# Mutating a nanobody against a nuclear transport factor 2 family protein

The target was a nuclear transport factor 2 family protein from Actinomycetes.

Target sequence: MKPTNDDTIDIARVLALWGHIMDDHELGRLGEVLTEDAVWDGSAFGFDPVVGLDAITSVLSADGHARAHHTTNIVVSEGPDDEVRVRSKGLGIVDGGTVISVVYADEVRRTEDGWRISRRAIHLT

Starting nanobody, numbered sequentially: EVQLLESGGGEVQPGGSLRLSCAASGFTFSRSAMSWYRQAPGKQREWVSYIFPGGVTFYAESVKGRFTISRDNAKNTLYLQMSSLRAEDTAVYYCAKPNLGLGGIGRPDKPDVWGQGTLVTVKP

Structure prediction before any mutation:
């Protein structure tokens, strides 16, 4: 699917909302940024993918995440079928002021209620 | 002050079983992810397993089907049930409070706190 300029703006808002939901501990709102069947893929770190909004929410509810989540370097491009591809950097500020940088390789899908992440693969920078 | 104290290590025969325990204090155990790592002689420390507050678990491929991670939040205790043990499982095993970083998986190579370790020796 080829995104429009308006799609790019709306998708970037979803990626920014992700950071606010995490930082504000509003995990009940993750359905606003993830599809019900979303896949959270940490296989680059040796973990099995986490499948489904409820399972992802359970993992993300643990204490000890970064104090601040920033999404930067957002590039939106054509994806297969009804999906759009997004490559971005995730920057996290953790205890002691250390900064962690990762790459997000996302697939996003348009729903009745806007754009949602259907798959996020996380890689080391 | 976060403290992690492992116990339950020892010598076992191939195919044997052991249960490791880790007593945790100094943080809200029930809201924290917990993990096991191991370090074989002459090797780098490697991740073994995670468990999250909601019961989601992850295992390294080398231990899937043989090891079971569990927790008792009332006792602030983490467990690793090891079965079908092999010579390559010989290592010092460490309880860890992981750094979850970005997106809930964190940095497996850089946990926040380590225990002192407990030695597991699988006889040749």
């Amino acid at each position: 699917m080829k995104p429009t300029n308006d799609d790019t703006i709306d998708i970037a808002r979803v990626l920014a909302l992700w950071g606010h939901i995490m930082d504000d501990h509003e995990l009940g709102r993750l359905g606003e940024v993830l599809t019900e069947d979303a896949v959270w893929d940490g296989s680059a770190f040796g973990f099995d993918p986490v499948v489904g909004l409820d399972a992802i929410t359970s993992v993300l509810s643990a204490d000890g995440h970064a104090r601040a989540h920033h999404t930067t370097n957002i590039v939106v491009s054509e994806g297969p079928d009804d999906e759009v591809r997004v490559r971005s950097k995730g920057l996290g500020i953790v205890d002691g002021g250390t900064v962690i940088s990762v790459v997000y390789a996302d697939e996003v899908r348009r729903t009745e209620d806007g754009w949602r992440i259907s798959r996020r693969a996380i890689h080391l920078t | 002050e976060v403290q992690l104290l492992e116990s339950g290590g020892g010598e076992v025969q191939p195919g044997g079983s052991l249960r490791l325990s880790c007593a945790a204090s100094g943080f809200t155990f029930s809201r924290s992810a917990m993990s096991w790592y191991r370090q074989a002689p002459g090797k780098q420390r490697e991740w073994v397993s995670y468990i999250f507050p909601g019961g989601v678990t992850f295992y390294a491929e080398s231990v899937k089907g043989r090891f079971t991670i569990s927790r008792d939040n009332a006792k602030n205790t983490l467990y690793l049930q090891m079965s079908s043990l092999r010579a390559e499982d010989t290592a010092v095993y460490y309880c860890a409070k992981p750094n979850l970083g970005l997106g809930g998986i964190g940095r497996p190579d850089k946990p926040d706190v380590w225990g002192q370790g407990t030695l597991v020796t699988v006889k040749p």

Nothing was measured at the bench; all structures and binding effects were predicted.

## Phe58 to Gln

Mutating the binder's Phe58 to Gln, in CDR2, was predicted to enhance affinity. The ring had rested against target Phe47 and Val50. Glutamine kept Phe47, gave up Val50 and hydrogen-bonded to the target's Asp48 backbone, a polar interaction that probably explained the gain. This candidate became the current lead.

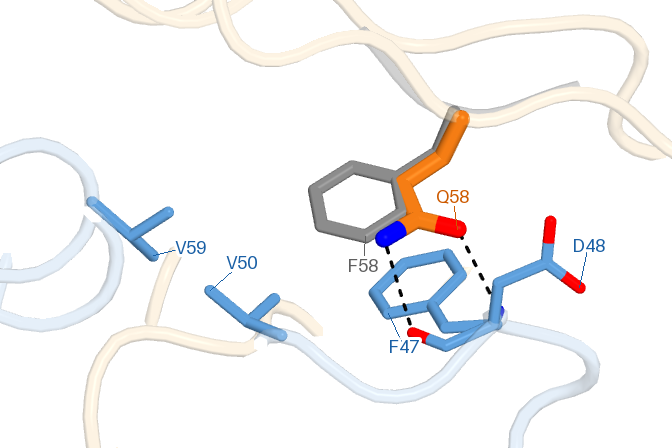
Phe58 (gray) to Gln (orange), with target Phe47, Asp48 and Val50 in blue. Each close-up shows one of several predicted models, with close polar atoms joined by dashes; the text counts only contacts that most of the models share.

## Arg31 to Lys and Gly103 to Leu

With Arg31 to Lys in CDR1 and Gly103 to Leu in CDR3, the modelled complex seemed looser than the current lead. Lysine retained the backbone hydrogen bond with target Asp63 but lost the salt bridge. Leucine reached target Ile122, while its neighbours Gly104 and Ile105 lost target His65 and Phe45, respectively. Either mutation could have been responsible.

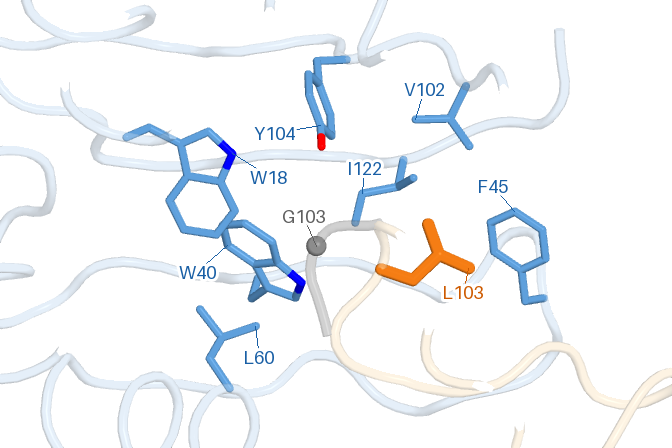
Gly103 to Leu, with target Trp40, Phe45 and Ile122.

## Tyr59 to Trp and Leu102 to Phe

For Tyr59 to Trp with Leu102 to Phe, the computed call was no real difference, and neither was kept. CDR2 position 59 hardly engaged the target either way. In CDR3, phenylalanine kept target Ile100 and Val102 but exchanged His69 and the Gly90–Gly92 stretch for Leu124. Hydrogen bonds were gained and lost elsewhere, perhaps balancing out.

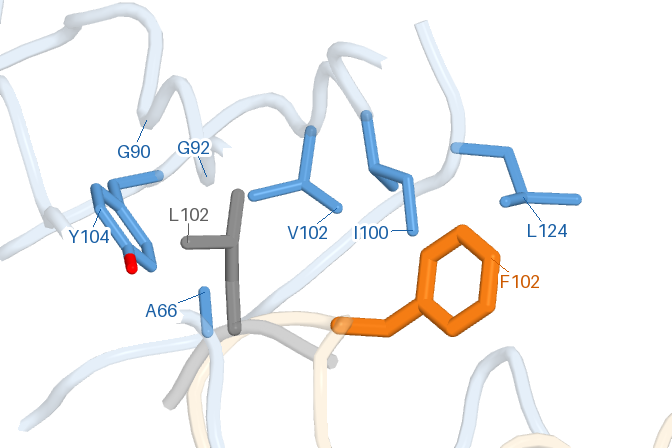
Leu102 to Phe, with target Ile100, Val102 and Leu124.

## Gln58 to Thr and Gly106 to Trp

On this prediction, Gln58 to Thr with Gly106 to Trp made binding far weaker. The shorter threonine no longer reached target Asp48. Tryptophan added bulk in CDR3 against target Trp40, Gly42 and Phe47, and binder Gly103 switched its backbone hydrogen bond from target Trp40 to His69. Both the lost reach and loop crowding were plausible causes.

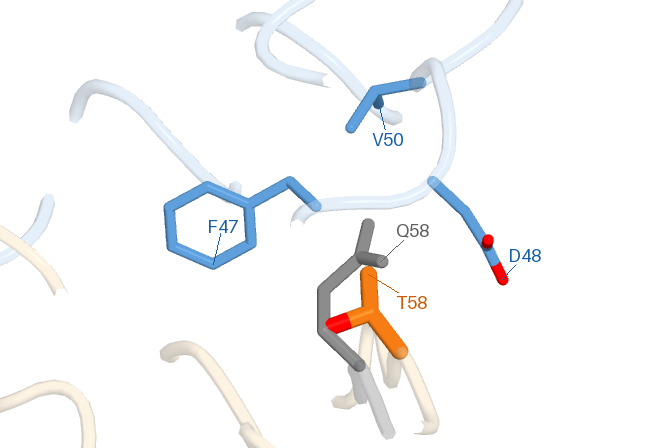
Gln58 to Thr, with target Phe47, Asp48 and Val50.

## Tyr50 to Val and Phe52 to Met

Tyr50 to Val with Phe52 to Met was predicted to reduce affinity sharply. These CDR2 residues still touched target Phe47 and Val59, respectively, so the contacts did not explain the drop. Removing aromatic rings may have left a less snug fit against the same partners.

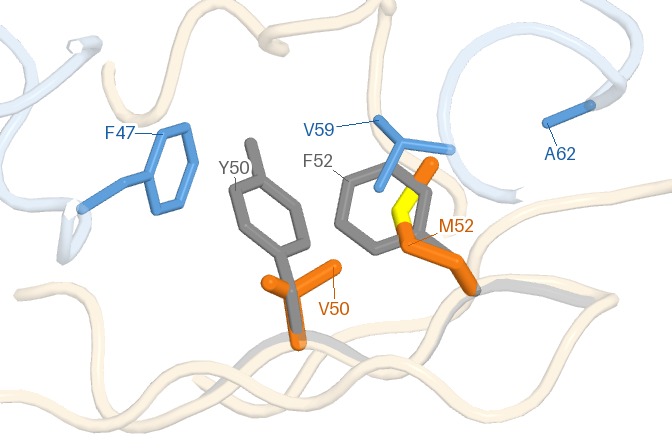
Tyr50 to Val and Phe52 to Met, with target Phe47, Val59 and Ala62.

## Arg31 to Lys and Gln58 to Ile

With Arg31 to Lys and Gln58 to Ile, the predicted complex looked more loosely bound. The salt bridge to target Asp63 disappeared again. Isoleucine still lay against target Phe47 and Asp48, but a hydrocarbon side chain could not replace glutamine's hydrogen bond. The costs of these polar losses could not be separated.

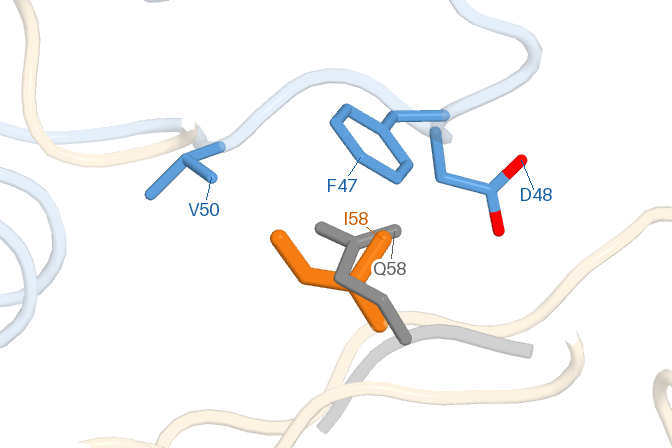
Gln58 to Ile, with target Phe47, Asp48 and Val50.

## Pro108 to Phe

Pro108 to Phe came out about level with the current lead in predicted binding and was not adopted. This CDR3 position traded target Phe45 for Phe47, while binder Arg107 picked up target Ile100. Swapping one aromatic partner for another apparently offered little.

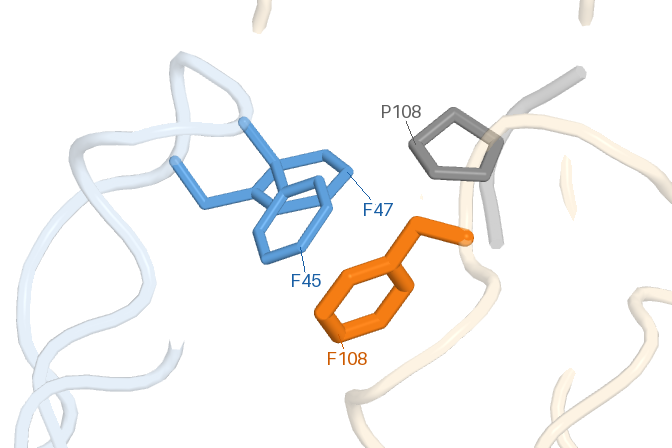
Pro108 to Phe, with target Phe45 and Phe47.

## Tyr50 to Trp and Gly103 to Ile

As modelled, Tyr50 to Trp with Gly103 to Ile weakened binding greatly. Tryptophan kept target Phe47, but the pose shifted. Isoleucine lost glycine's backbone bond to target Trp40 and took over target Leu91 and Gly92 from binder Leu102, suggesting that the adjacent side chains competed for one space.

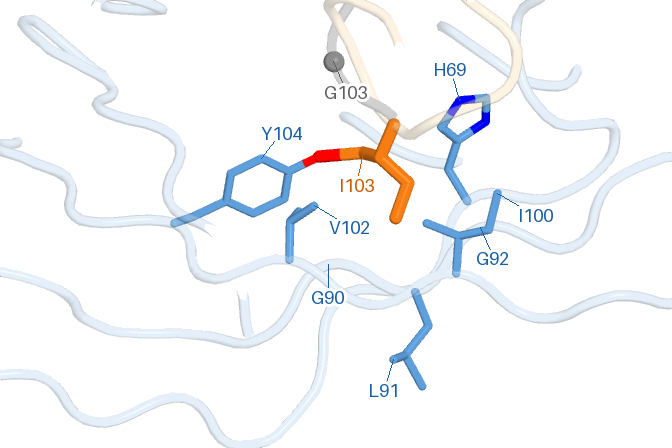
Gly103 to Ile, with target Gly90, Leu91, Gly92, Val102 and Tyr104.

## Val56 to Ser and Leu102 to Arg

Val56 to Ser with Leu102 to Arg lowered the predicted affinity. In CDR2, serine lost the hydrophobic contact with target Val59. Arginine left the largely nonpolar strand surface that leucine had covered, reaching target Met22 and His25 in a shifted pose. That surface probably suited a charge poorly, though serine may have shared the blame.

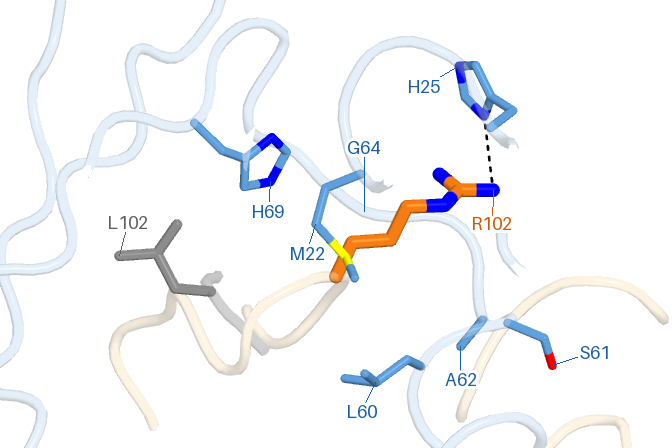
Leu102 to Arg, with the old binder overlaid on the new pose, beside target Met22, His25 and His69.

## Ile105 to Val and Gly106 to Pro

With Ile105 to Val and Gly106 to Pro, the modelled complex seemed much more tightly bound. Valine kept target Phe45 and exchanged Phe47 for Ile122, while proline settled against Phe47, which glycine had only grazed. Proline may also have stiffened CDR3 in a useful shape, but neither mutation was tested alone. Both joined Gln58 in the current lead.

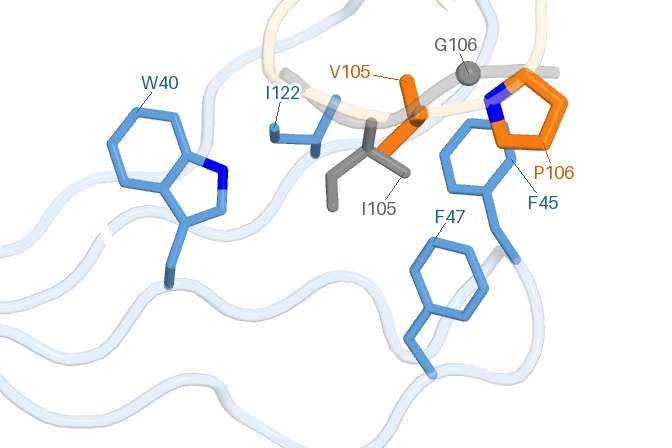
Ile105 to Val and Gly106 to Pro, with target Phe45, Phe47 and Ile122.

## Arg107 to Trp

For Arg107 to Trp, the call was essentially no change in predicted binding. In CDR3, arginine had leaned on target Val94, whereas the indole spread across Ile100, Val102 and Leu124. The broader hydrophobic contact brought no evident benefit, and arginine stayed.

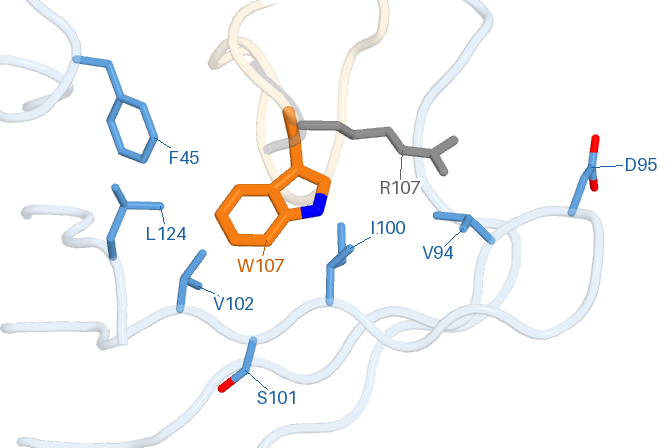
Arg107 to Trp, with target Val94, Ile100, Val102 and Leu124.

## Gly103 to Arg and Asp109 to Ala

On this prediction, Gly103 to Arg with Asp109 to Ala left binding much weaker. Arginine hydrogen-bonded to target Met22, His25 and His65, while the backbone bond to target Trp40 passed to binder Gly104. Burying a charge may have cost more than those bonds repaid. Asp109 had only skimmed the target, though it could have supported CDR3 itself.

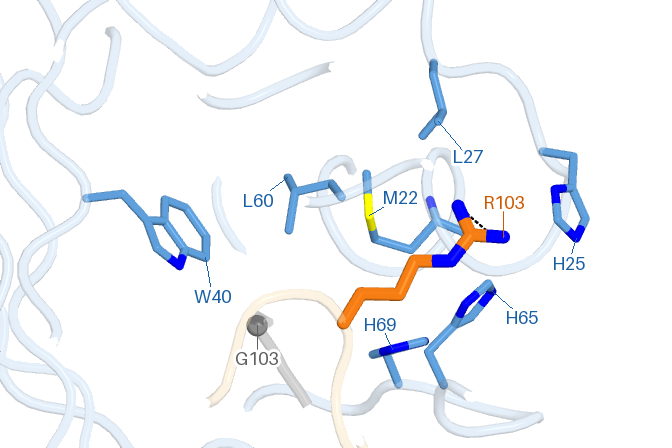
Gly103 to Arg, with target Met22, His25, Trp40 and His65.

## Gly54 to Arg and Val105 to Leu

Gly54 to Arg with Val105 to Leu was computed to reduce affinity severely. CDR2 position 54 remained at the fringe, near target Ser58. Leucine added target Phe47 to valine's partners, but the binder's framework Trp47 lost target Gly46 and Phe47, and binder Val56 slipped from target Val59 to Ser58.

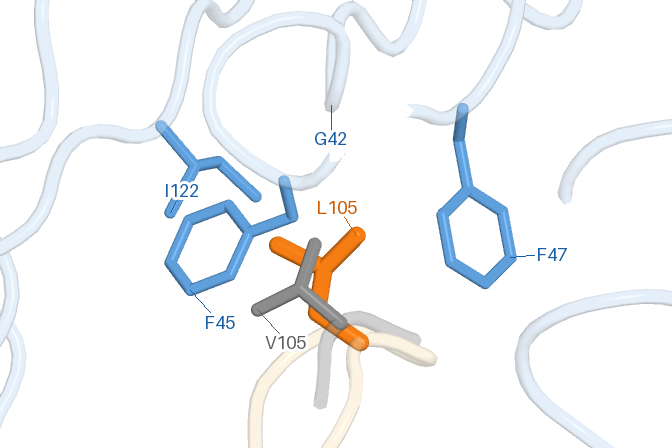
Val105 to Leu in the double mutant, with target Phe45, Phe47 and Ile122.

## Val105 to Leu

With Val105 to Leu alone, the predicted complex also seemed far looser than the current lead. Leucine again reached target Phe47, and binder Trp47 again lost its hold. This mutation was therefore sufficient for a large loss, perhaps because the longer side chain disturbed how the target loop met the framework.

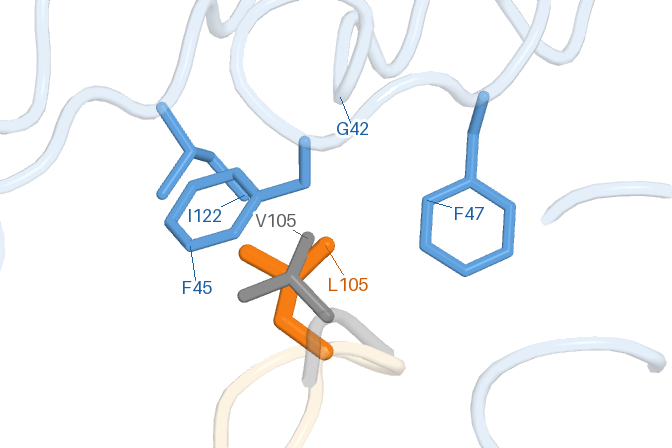
Val105 to Leu, with target Gly42, Phe45, Phe47 and Ile122.

## Tyr50 to Val

For Tyr50 to Val alone, the computed verdict was far worse. Valine scarcely reached target Phe47, and binder Trp47 and Val105 lost target Gly46 and Ile122, respectively. Tyrosine seemed to support the surrounding interface, so its removal could also have explained the earlier result with Phe52 to Met.

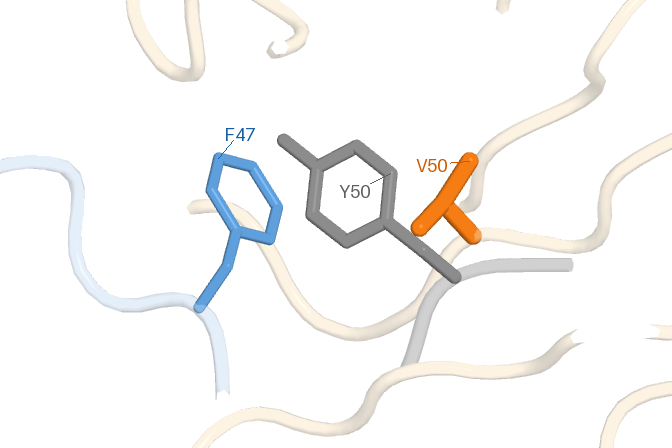
Tyr50 to Val, with target Phe47.

## Arg31 to Lys and Val56 to Phe

Arg31 to Lys with Val56 to Phe was predicted to make binding weaker. Phenylalanine kept target Ala55 and Val59 and added Val50, but binder Trp47 and Gln58 both came away from target Phe47. Lysine again lacked the salt bridge to target Asp63. These losses may have outweighed the new packing.

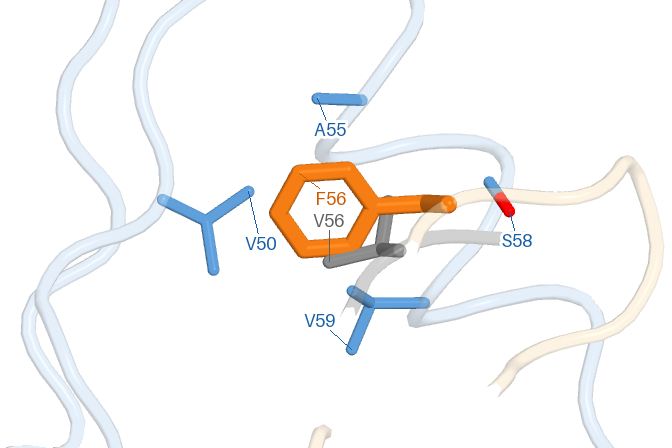
Val56 to Phe, with target Val50, Ala55, Ser58 and Val59.

## Arg31 to Lys and Pro108 to Phe

Arg31 to Lys with Pro108 to Phe enhanced predicted affinity, and both were kept. Lysine held only the backbone bond with target Asp63. Proline had touched target Leu124; phenylalanine retained it and added Phe45 and Phe47. Pro108 to Phe had been neutral earlier, so Val105 and Pro106 may have positioned the ring better, although a contribution from lysine could not be excluded.

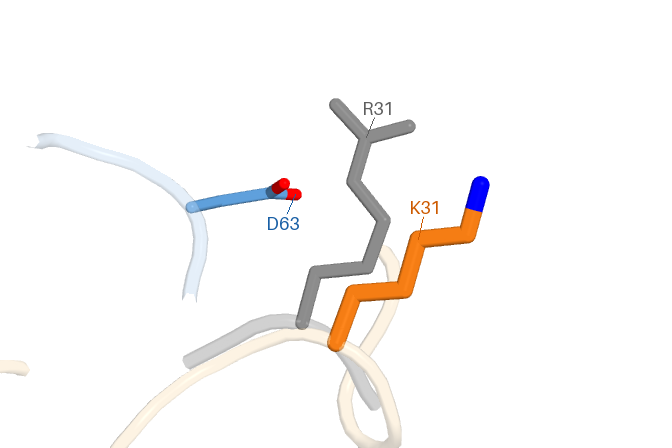
Arg31 to Lys, with target Asp63.

## The final design

The best design combined Arg31 to Lys, Phe58 to Gln, Ile105 to Val, Gly106 to Pro and Pro108 to Phe. It was predicted to bind far better than the starting nanobody, with a confidently modelled interface.

Final sequence: EVQLLESGGGEVQPGGSLRLSCAASGFTFSKSAMSWYRQAPGKQREWVSYIFPGGVTQYAESVKGRFTISRDNAKNTLYLQMSSLRAEDTAVYYCAKPNLGLGGVPRFDKPDVWGQGTLVTVKP

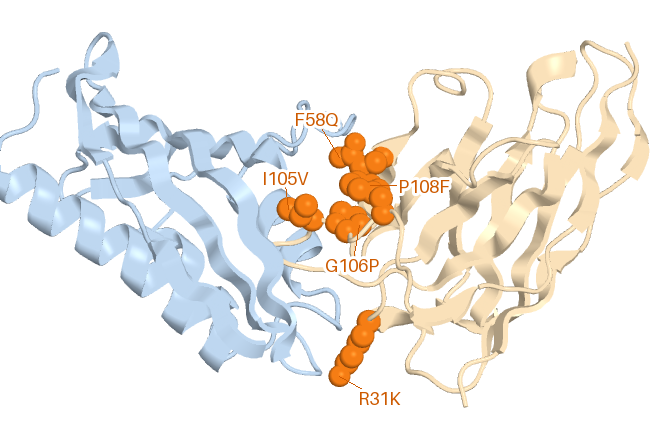
The final complex, with the target pale blue, the binder pale orange and the mutated side chains as orange spheres.

## What this target wants from a binder

The predictions favored a closely fitted, mostly hydrophobic collar around target Phe45 and Phe47. The binder supplied aromatic Trp47, Tyr50 and Phe52, compact Val105 and Pro106 and, in that setting, Phe108. At the edge, binder Gln58 offered an amide to the target's Asp48 backbone, while framework Lys64 paired with its charge.

Elsewhere, they favored a hydrophobic residue at binder position 102 against the target's strands, and a modest one at 56 against its helix. Binder Leu100, Gly101, Gly103 and Gly104 provided backbone hydrogen bonds, as did position 31, whose salt bridge the best design did without.

The clearest things to avoid were shrinking Tyr50 to valine and extending Val105 to leucine. Bulk at binder position 103, arginine at 102, tryptophan at 106 and replacements for Val56 or Gln58 also looked unfavorable, though only in paired mutations. Added contacts often failed to improve predicted binding, especially when existing ones around target Phe47 were lost.